Q: The target is 7-cyano-7-deazaguanine synthase from Chloroflexota.

Target sequence: MSDAMKNTRRAVLIVSGGMDSCVLSYYYAAAGFNLHLLSFDYGQRHLKELDYAKRYIEHLRQRYSSGPQALEILHETIELPIARLSPNSTSALLNADVEMPHGHYSDDNMKITVVPYRNPNMLLQAATVAWNEGASVIAYAAHAGDHSQYPDCRPAFVEAFNTMLARSMDDNTVTVEVPFMRFTKAQIARLGASLGVPFEQTWSCYEGGEQHCGLCGTCVERREAFLLAGVPDPTVYEREPDPSVYER

Starting binder sequence: MEFDDFEIILALALLFVYAREQGISVAEITEEDIEAYVRRFGGEHDLTDEEIRVLVRMLVEEAKRQ

Backbone model:
């Protein structure tokens, strides 16, 4: 059976439980790539991200891993020691015994999101996997953010990273692709709808409750993306934000 | 008229979904299949004949990369 597998195209994708990663996975599967999906545990407190990645990957497998055009779809979680190497600010956030002085979880979540060199770390792990498996492509779901300036999601970063890869191995064949680089989240939602993505199997909320809280920045952006895309939002939210949040 | 990156990627994604529904692998899609699909897509989005020709050319090139 192994020598009957004729499709040699393979992509290694960095994936979370979020909708953008899910759309990325469906996009490459639709394009006929065998997939090796990498999730990362770098000390984040929310298990929902990893659980929801498993959920939508199971749906992806049900659609693409059987029949005459079956794809091989692998998924694994890799541990990154970023929290251990960043003991000052992140040790307080990773240590549940340290009580935060603020009563506002959004402020605490902002402090938690400081993860130094996260994308470079994840991309190097993905490049290592790709090189070992003969995959020529690694990809992640970075996109244009109107309000957040993440240096490691910009075209200049991707260009520099690809230059680094090309000079890291004499026989390097791996490149980073970022197909959504210039897309809005609404465009990603529109694309995902066209691909049949199970958006209800994705998770965006920082609060970690049973439902999306509806009030954190990621819930607001998610709801806005579906509204702007004209795509029915399947998400169940606990609360509705003040309408002024959408006016900016 | 020109197509931005999102429009090309969306059209390509829909072409891939179409091909799978027809039992056609991406490698087996012909230029005639692409043109037939694009004319259906263009009708739904009010594309001109020039826009259709440009999109067909772009999708043929992109399909070869996949």
């Amino acid at each position: 059976m192994s020598d009957a597998m004729k499709n040699t195209r393979r992509a290694v994708l960095i994936v979370s439980g979020g909708m953008d990663s899910c759309v990325l996975s469906y996009y490459y599967a639709a394009a006929g790539f065998n997939l090796h999906l990498l999730s990362f545990d770098y000390g984040q407190r929310h298990l929902k991200e990893l659980d929801y990645a498993k959920r939508y990957i199971e749906h992806l497998r049900q659609r693409y891993s059987s029949g005459p055009q079956a794809l091989e779809i692998l998924h694994e979680t890799i541990e990154l020691p970023i929290a251990r190497l960043s003991p000052n600010s992140t040790s307080a956030l990773l240590n549940a015994d340290v009580e935060m002085p603020h009563g506002h979880y959004s402020d605490d979540n902002m402090k938690i999101t400081v993860v130094p060199y996260r994308n470079p770390n994840m991309l190097l792990q993905a490049a290592t996997v790709a090189w070992n498996e003969g995959a020529s492509v690694i990809a992640y779901a970075a996109h244009a953010g109107d309000h957040s300036q993440y240096p490691d999601c910009r075209p200049a970063f991707v260009e520099a990273f690809n230059t680094m890869l090309a000079r890291s191995m004499d026989d390097n064949t791996v490149t980073v692709e970022v197909p959504f680089m210039r897309f809005t989240k609404a465009q990603i939602a529109r694309l995902g709808a066209s691909l049949g993505v199970p958006f209800e199997q994705t998770w965006s909320c920082y609060e970690g409750g049973e439902q999306h809280c509806g009030l954190c920045g990621t819930c607001v952006e998610r709801r806005e993306a579906f509204l702007l895309a004209g795509v029915p939002d399947p998400t169940v939210y606990e609360r509705e934000p003040d309408p002024s949040v959408y006016e900016r | 008229m020109e197509f931005d990156d999102f429009e090309i990627i969306l059209a390509l994604a829909l072409l891939f979904v179409y091909a799978r529904e027809q039992g056609i692998s991406v490698a087996e899609i012909t230029e005639e299949d692409i043109e037939a699909y694009v004319r259906r897509f263009g009708g739904e989005h009010d594309l001109t004949d020039e826009e259709i020709r440009v999109l067909v050319r772009m999708l043929v090139e992109e399909a070869k990369r996949q």

A: All structures and outcomes here are model predictions, untested by experiment.

Q: With the starting binder as the template, what do the swaps D5S, I9L and R20T do?

A: Predicted affinity falls. In the binder's first helix, L9 keeps the target's Y27 and F183 and adds F180 and L191, while S5, like D5, only grazes F183. But the short T20 gives up the arginine's contact with the target's Y64, and binder G23 loses its backbone hydrogen bond to Q69. Those losses may outweigh the gain.

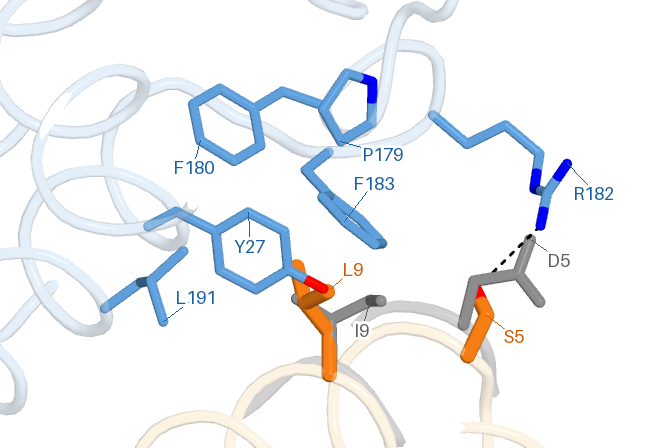
I9L and D5S near the target's Y27, F180, F183 and L191, with old side chains gray, new ones orange and target residues blue. Only one of the repeated predictions is pictured each time, with dashes for its possible hydrogen bonds; the discussion ignores those that don't recur across predictions.

Q: What about F6L with L10F?

A: This is a far poorer predicted binder, with no reliable placement on the target. In the template, F6 lies against the target's F183, Q187 and R190, and L10 against L191. Removing a ring at 6 and adding one a helical turn away may spoil the fit, though neither swap is isolated.

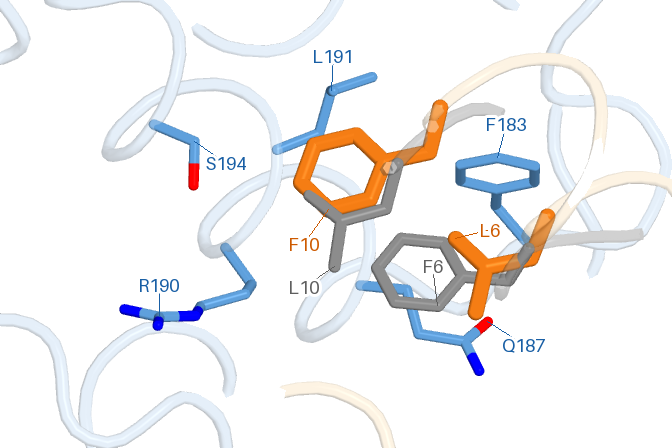
F6L and L10F beside the target's F183, Q187, R190 and L191.

Q: And F6L with V17T and Q66S?

A: The set is computed to be very unfavorable, again without a dependable binding mode. Binder V17 only skims the target, and the terminal Q66 reaches the target's R9 through a backbone hydrogen bond. The swap shared with the previous step is F6L, which suggests that leucine cannot replace the broad, flat ring.

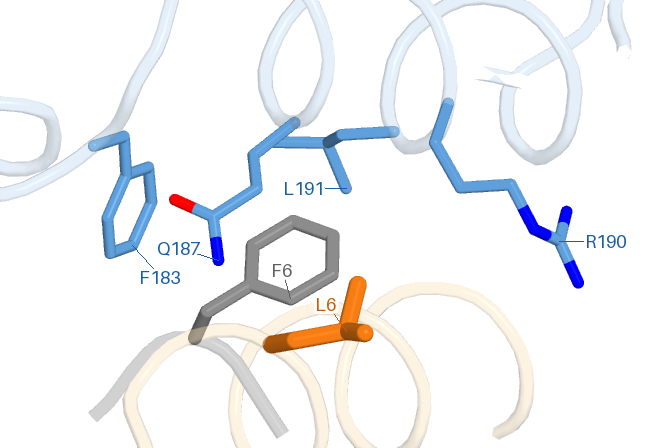
F6L overlaid on the template's pose, by the target's F183, Q187, R190 and L191.

Q: How do L10D, A13K, S25D and V26I fare?

A: Predicted affinity falls sharply, and the docking becomes uncertain. The template's L10, A13 and V26 meet the target's nonpolar L191, L195 and A31, respectively, while S25 is peripheral. A long, charged lysine may not fit where alanine sits, and aspartate may be too short to find a partner, but the causes cannot be separated.

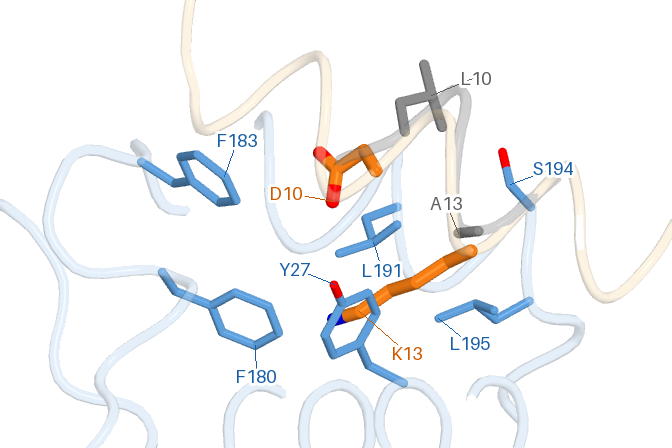
A13K and L10D overlaid on the template's pose, near the target's Y27, L191 and L195.

Q: What happens with I9G, A13R and V26E?

A: They are predicted to be very harmful, leaving no trustworthy pose. Glycine removes the side chain that meets the target's Y27 and F183, and it tends to weaken helices. The other swaps bring charges to the target's L195 and A31. Any of these could disrupt a mostly hydrophobic surface.

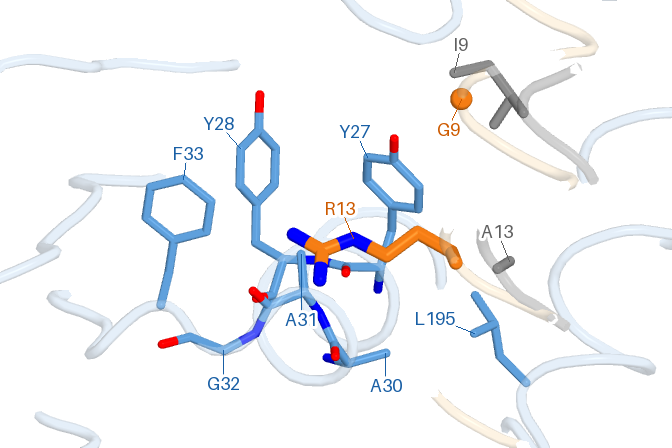
A13R and I9G overlaid on the template's pose, near the target's Y27, A31 and L195.

Q: What comes of D5G, L14M and G23K?

A: The modelled interface deteriorates. G5 still brushes the target's F183, and M14 rests against S194 as the leucine does. In the binder's loop, K23 loses glycine's backbone hydrogen bond to the target's Q69. Altered backbone preferences, with glycine entering a helix and leaving a loop, may also contribute.

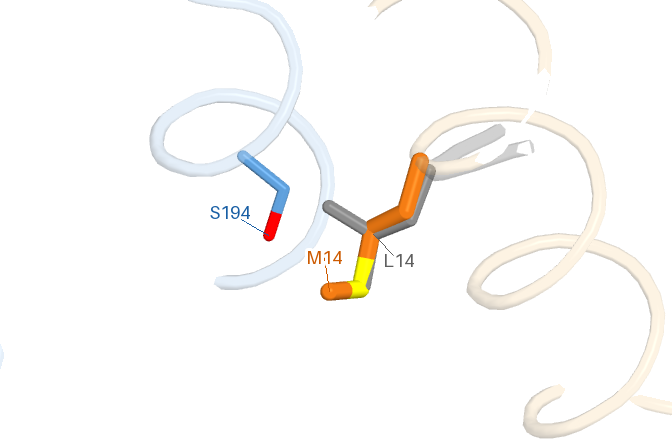
L14M next to the target's S194.

Q: What is the effect of E2I, I9F and L10E?

A: This is a better predicted binder, and it becomes the template. F9 keeps the target's Y27 and F183 and extends to P179, F180 and L191, a hydrophobic patch well suited to an aromatic ring. E10 trades leucine's contact with L191 for a salt bridge to the target's R190 and a hydrogen bond to S194. Binder F6 now reaches L191 too. Position 2 stays clear of the target, so 9 and 10 probably share the credit.

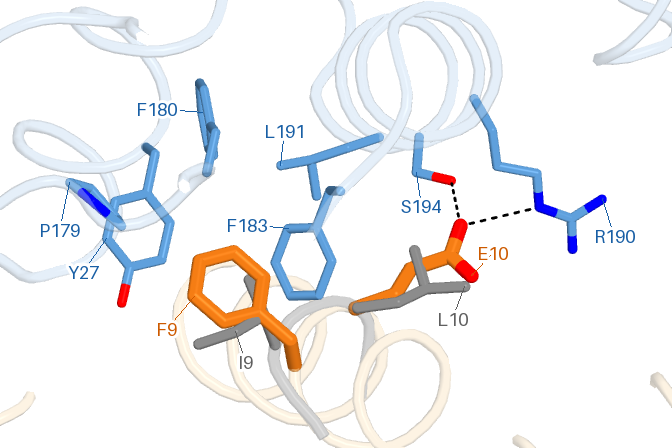
I9F and L10E among the target's Y27, F180, F183, R190 and S194.

Q: And F16W together with S25T?

A: Predicted affinity rises, and both swaps are carried forward. W16, in the first helix, keeps the target's A30 and A31, and its larger ring system also reaches Y27. T25 remains at the fringe of the target's Q69, so tryptophan is the likelier cause. Binder E10 adds contact with L191, and R20 bonds to the backbone of the target's S66. Binder G23 and I24 lose their backbone hydrogen bonds to Q69, which therefore seem dispensable.

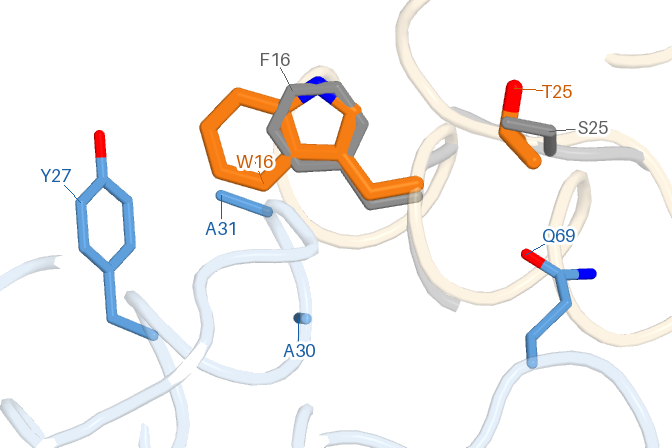
F16W and S25T with the target's Y27, A30, A31 and Q69.

Q: What do D5E and H45N do?

A: They are predicted to be harmless but bring no clear gain, so the template stays. D5 by now forms a salt bridge with the target's R182, and the longer E5 keeps it while leaning on F183. Binder E10 gains contact with R190, but R20 loses its bond to the target's S66. Neither loop residue at 45 engages the target.

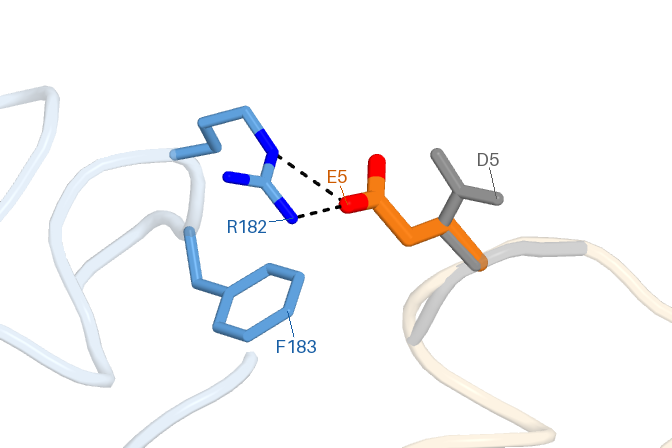
D5E beside the target's R182 and F183.

Q: What about D5E with L14V, I24K and Y37F?

A: The modelled interface improves, making this the new template. E5 again pairs with the target's R182 and lies against F183. The smaller V14 eases away from S194, K24 loses isoleucine's faint contact with Q69, and position 37, in the second helix, stays off the target. Binder E44 gains a backbone hydrogen bond to R190, while R20 lets go of the target's S66 and V26 of A31. Since D5E brings no clear gain in the previous step, the other swaps probably matter, but the contacts do not show how.

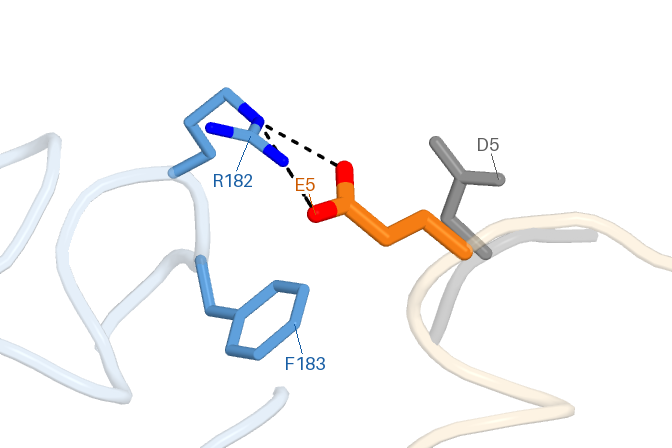
D5E with the target's R182 and F183.

Q: How do F6Y, E10R and G23A turn out?

A: They are computed to be strongly unfavorable. R10 keeps the hydrogen bond to the target's S194, but it places a positive charge beside R190, where glutamate forms a salt bridge. Y6 makes hydrogen bonds to the target's backbone at Q187 and L191, yet loses the ring's packing against R190 and L191. A23, like glycine, hardly meets Q69. Repulsion and lost packing are both plausible causes.

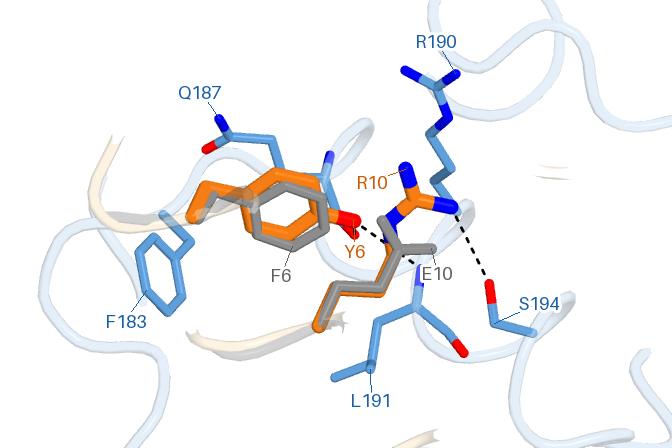
F6Y and E10R facing the target's F183, Q187, R190, L191 and S194.

Q: And E5Q, F6V, E10D and R20N?

A: Predicted affinity drops steeply, and no convincing complex emerges. Q5 lacks the charge that pairs with the target's R182, and V6 lacks the ring that spans F183 to L191. D10 keeps its charge but has less reach toward R190 and S194. N20 is much shorter than the arginine, which in this template lies along the target's Y64 and Q69 and bonds to the Q69 backbone. No single swap can be blamed.

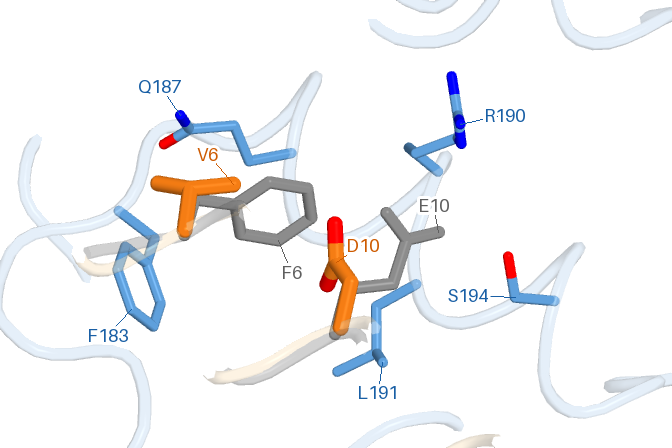
F6V and E10D overlaid on the template's pose, by the target's F183, R190 and S194.

Q: What follows from R20H, G23A and K24L?

A: The result is a much poorer predicted binder. H20 still touches the target's Y64 and makes a hydrogen bond to Q69, but loses arginine's packing against Q69 and its bond to that backbone. A23 and L24 only graze Q69, and binder E21 gains a salt bridge to the target's R63. Arginine's reach may matter, as may a flexible glycine at 23, though these modest contact changes do not fully explain so large a drop.

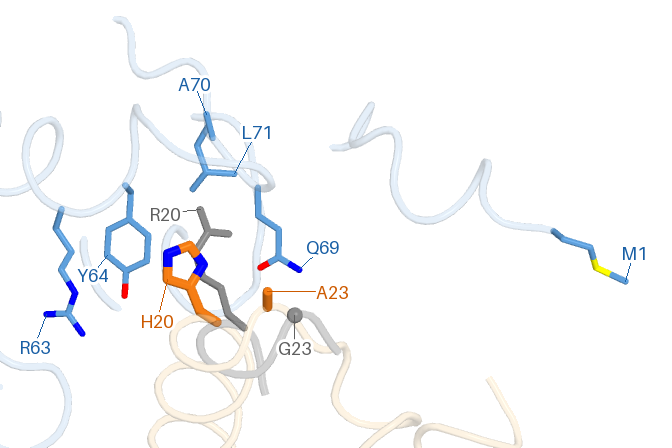
R20H and G23A near the target's R63, Y64 and Q69.

Q: What do E5D, R20L and K24N do?

A: They are predicted to be highly harmful, and the binder's position becomes uncertain. Aspartate at 5 pairs with the target's R182 in an earlier template, and K24 has no lasting target contact to lose. Suspicion therefore falls on R20L, since leucine is shorter and its side chain cannot donate a hydrogen bond to the target's Q69.

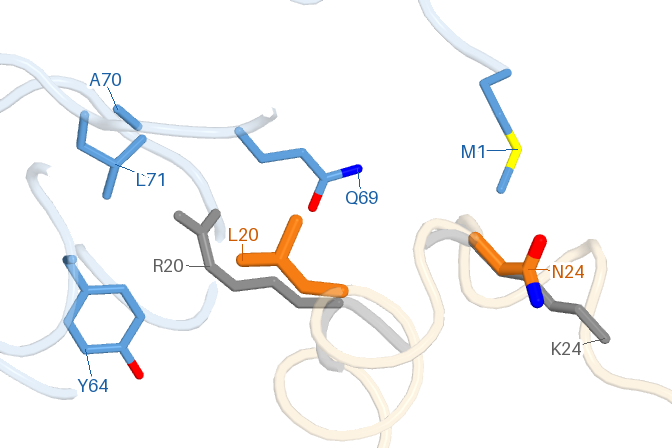
R20L and K24N overlaid on the template's pose, near the target's Y64 and Q69.

Q: And E44K with H45N?

A: Predicted affinity is essentially unchanged, and the template stays. K44 keeps the backbone hydrogen bond to the target's R190, which may be why this loop position tolerates a charge reversal. N45 adds only a glancing contact with R190.

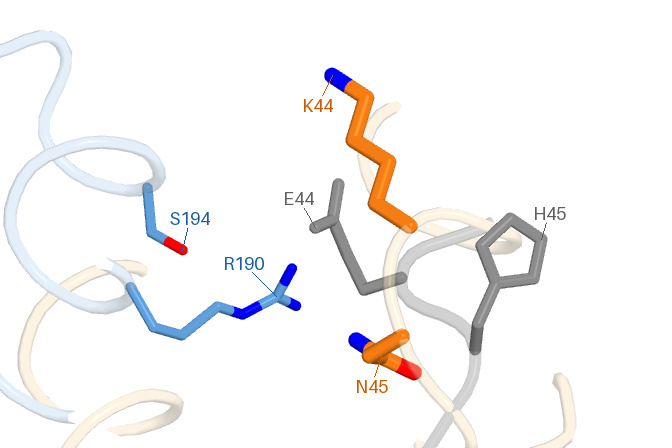
E44K and H45N near the target's R190 and S194.

Q: Which design is best overall?

A: The current template, which carries E2I, D5E, I9F, L10E, L14V, F16W, I24K, S25T and Y37F. It is a far better predicted binder than the start, with a confidently modelled interface.

Final binder sequence: MIFDEFEIFEALAVLWVYAREQGKTVAEITEEDIEAFVRRFGGEHDLTDEEIRVLVRMLVEEAKRQ

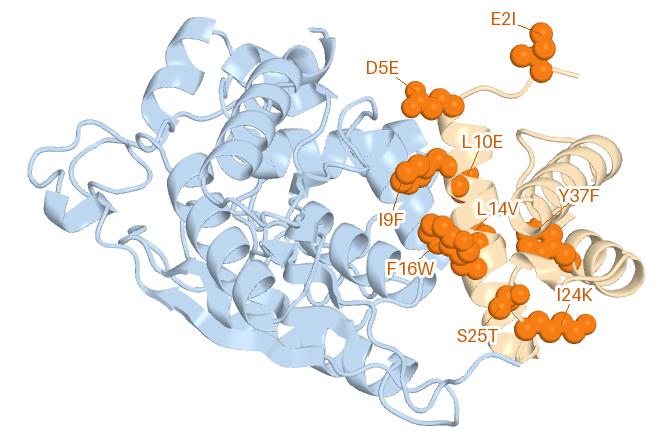
The final complex, with the target pale blue, the binder pale orange and side chains that differ from the start as orange spheres.

Q: What does this target want from a binder?

A: The predictions favor a helix with an aromatic face. Phenylalanine at 6 covers the target's F183, Q187, R190 and L191, phenylalanine at 9 fills the patch around Y27, F180 and F183, and tryptophan at 16 spans Y27, A30 and A31. Between them, a small alanine at 13 sits against Y27.

Around that face, they favor charged side chains with enough reach: glutamate at 10 for the target's R190 and S194, either acid at 5 for R182, and arginine at 20 for Y64 and Q69. Binder position 44 contributes through its backbone and tolerates either charge.

The predictions argue against replacing the binder's F6 or R20, putting glycine at 9, placing a long basic side chain at 13, or using aspartate or arginine at 10. Because these swaps all come in combinations, each preference is an inference, best supported where the pattern repeats, as at 6 and 20.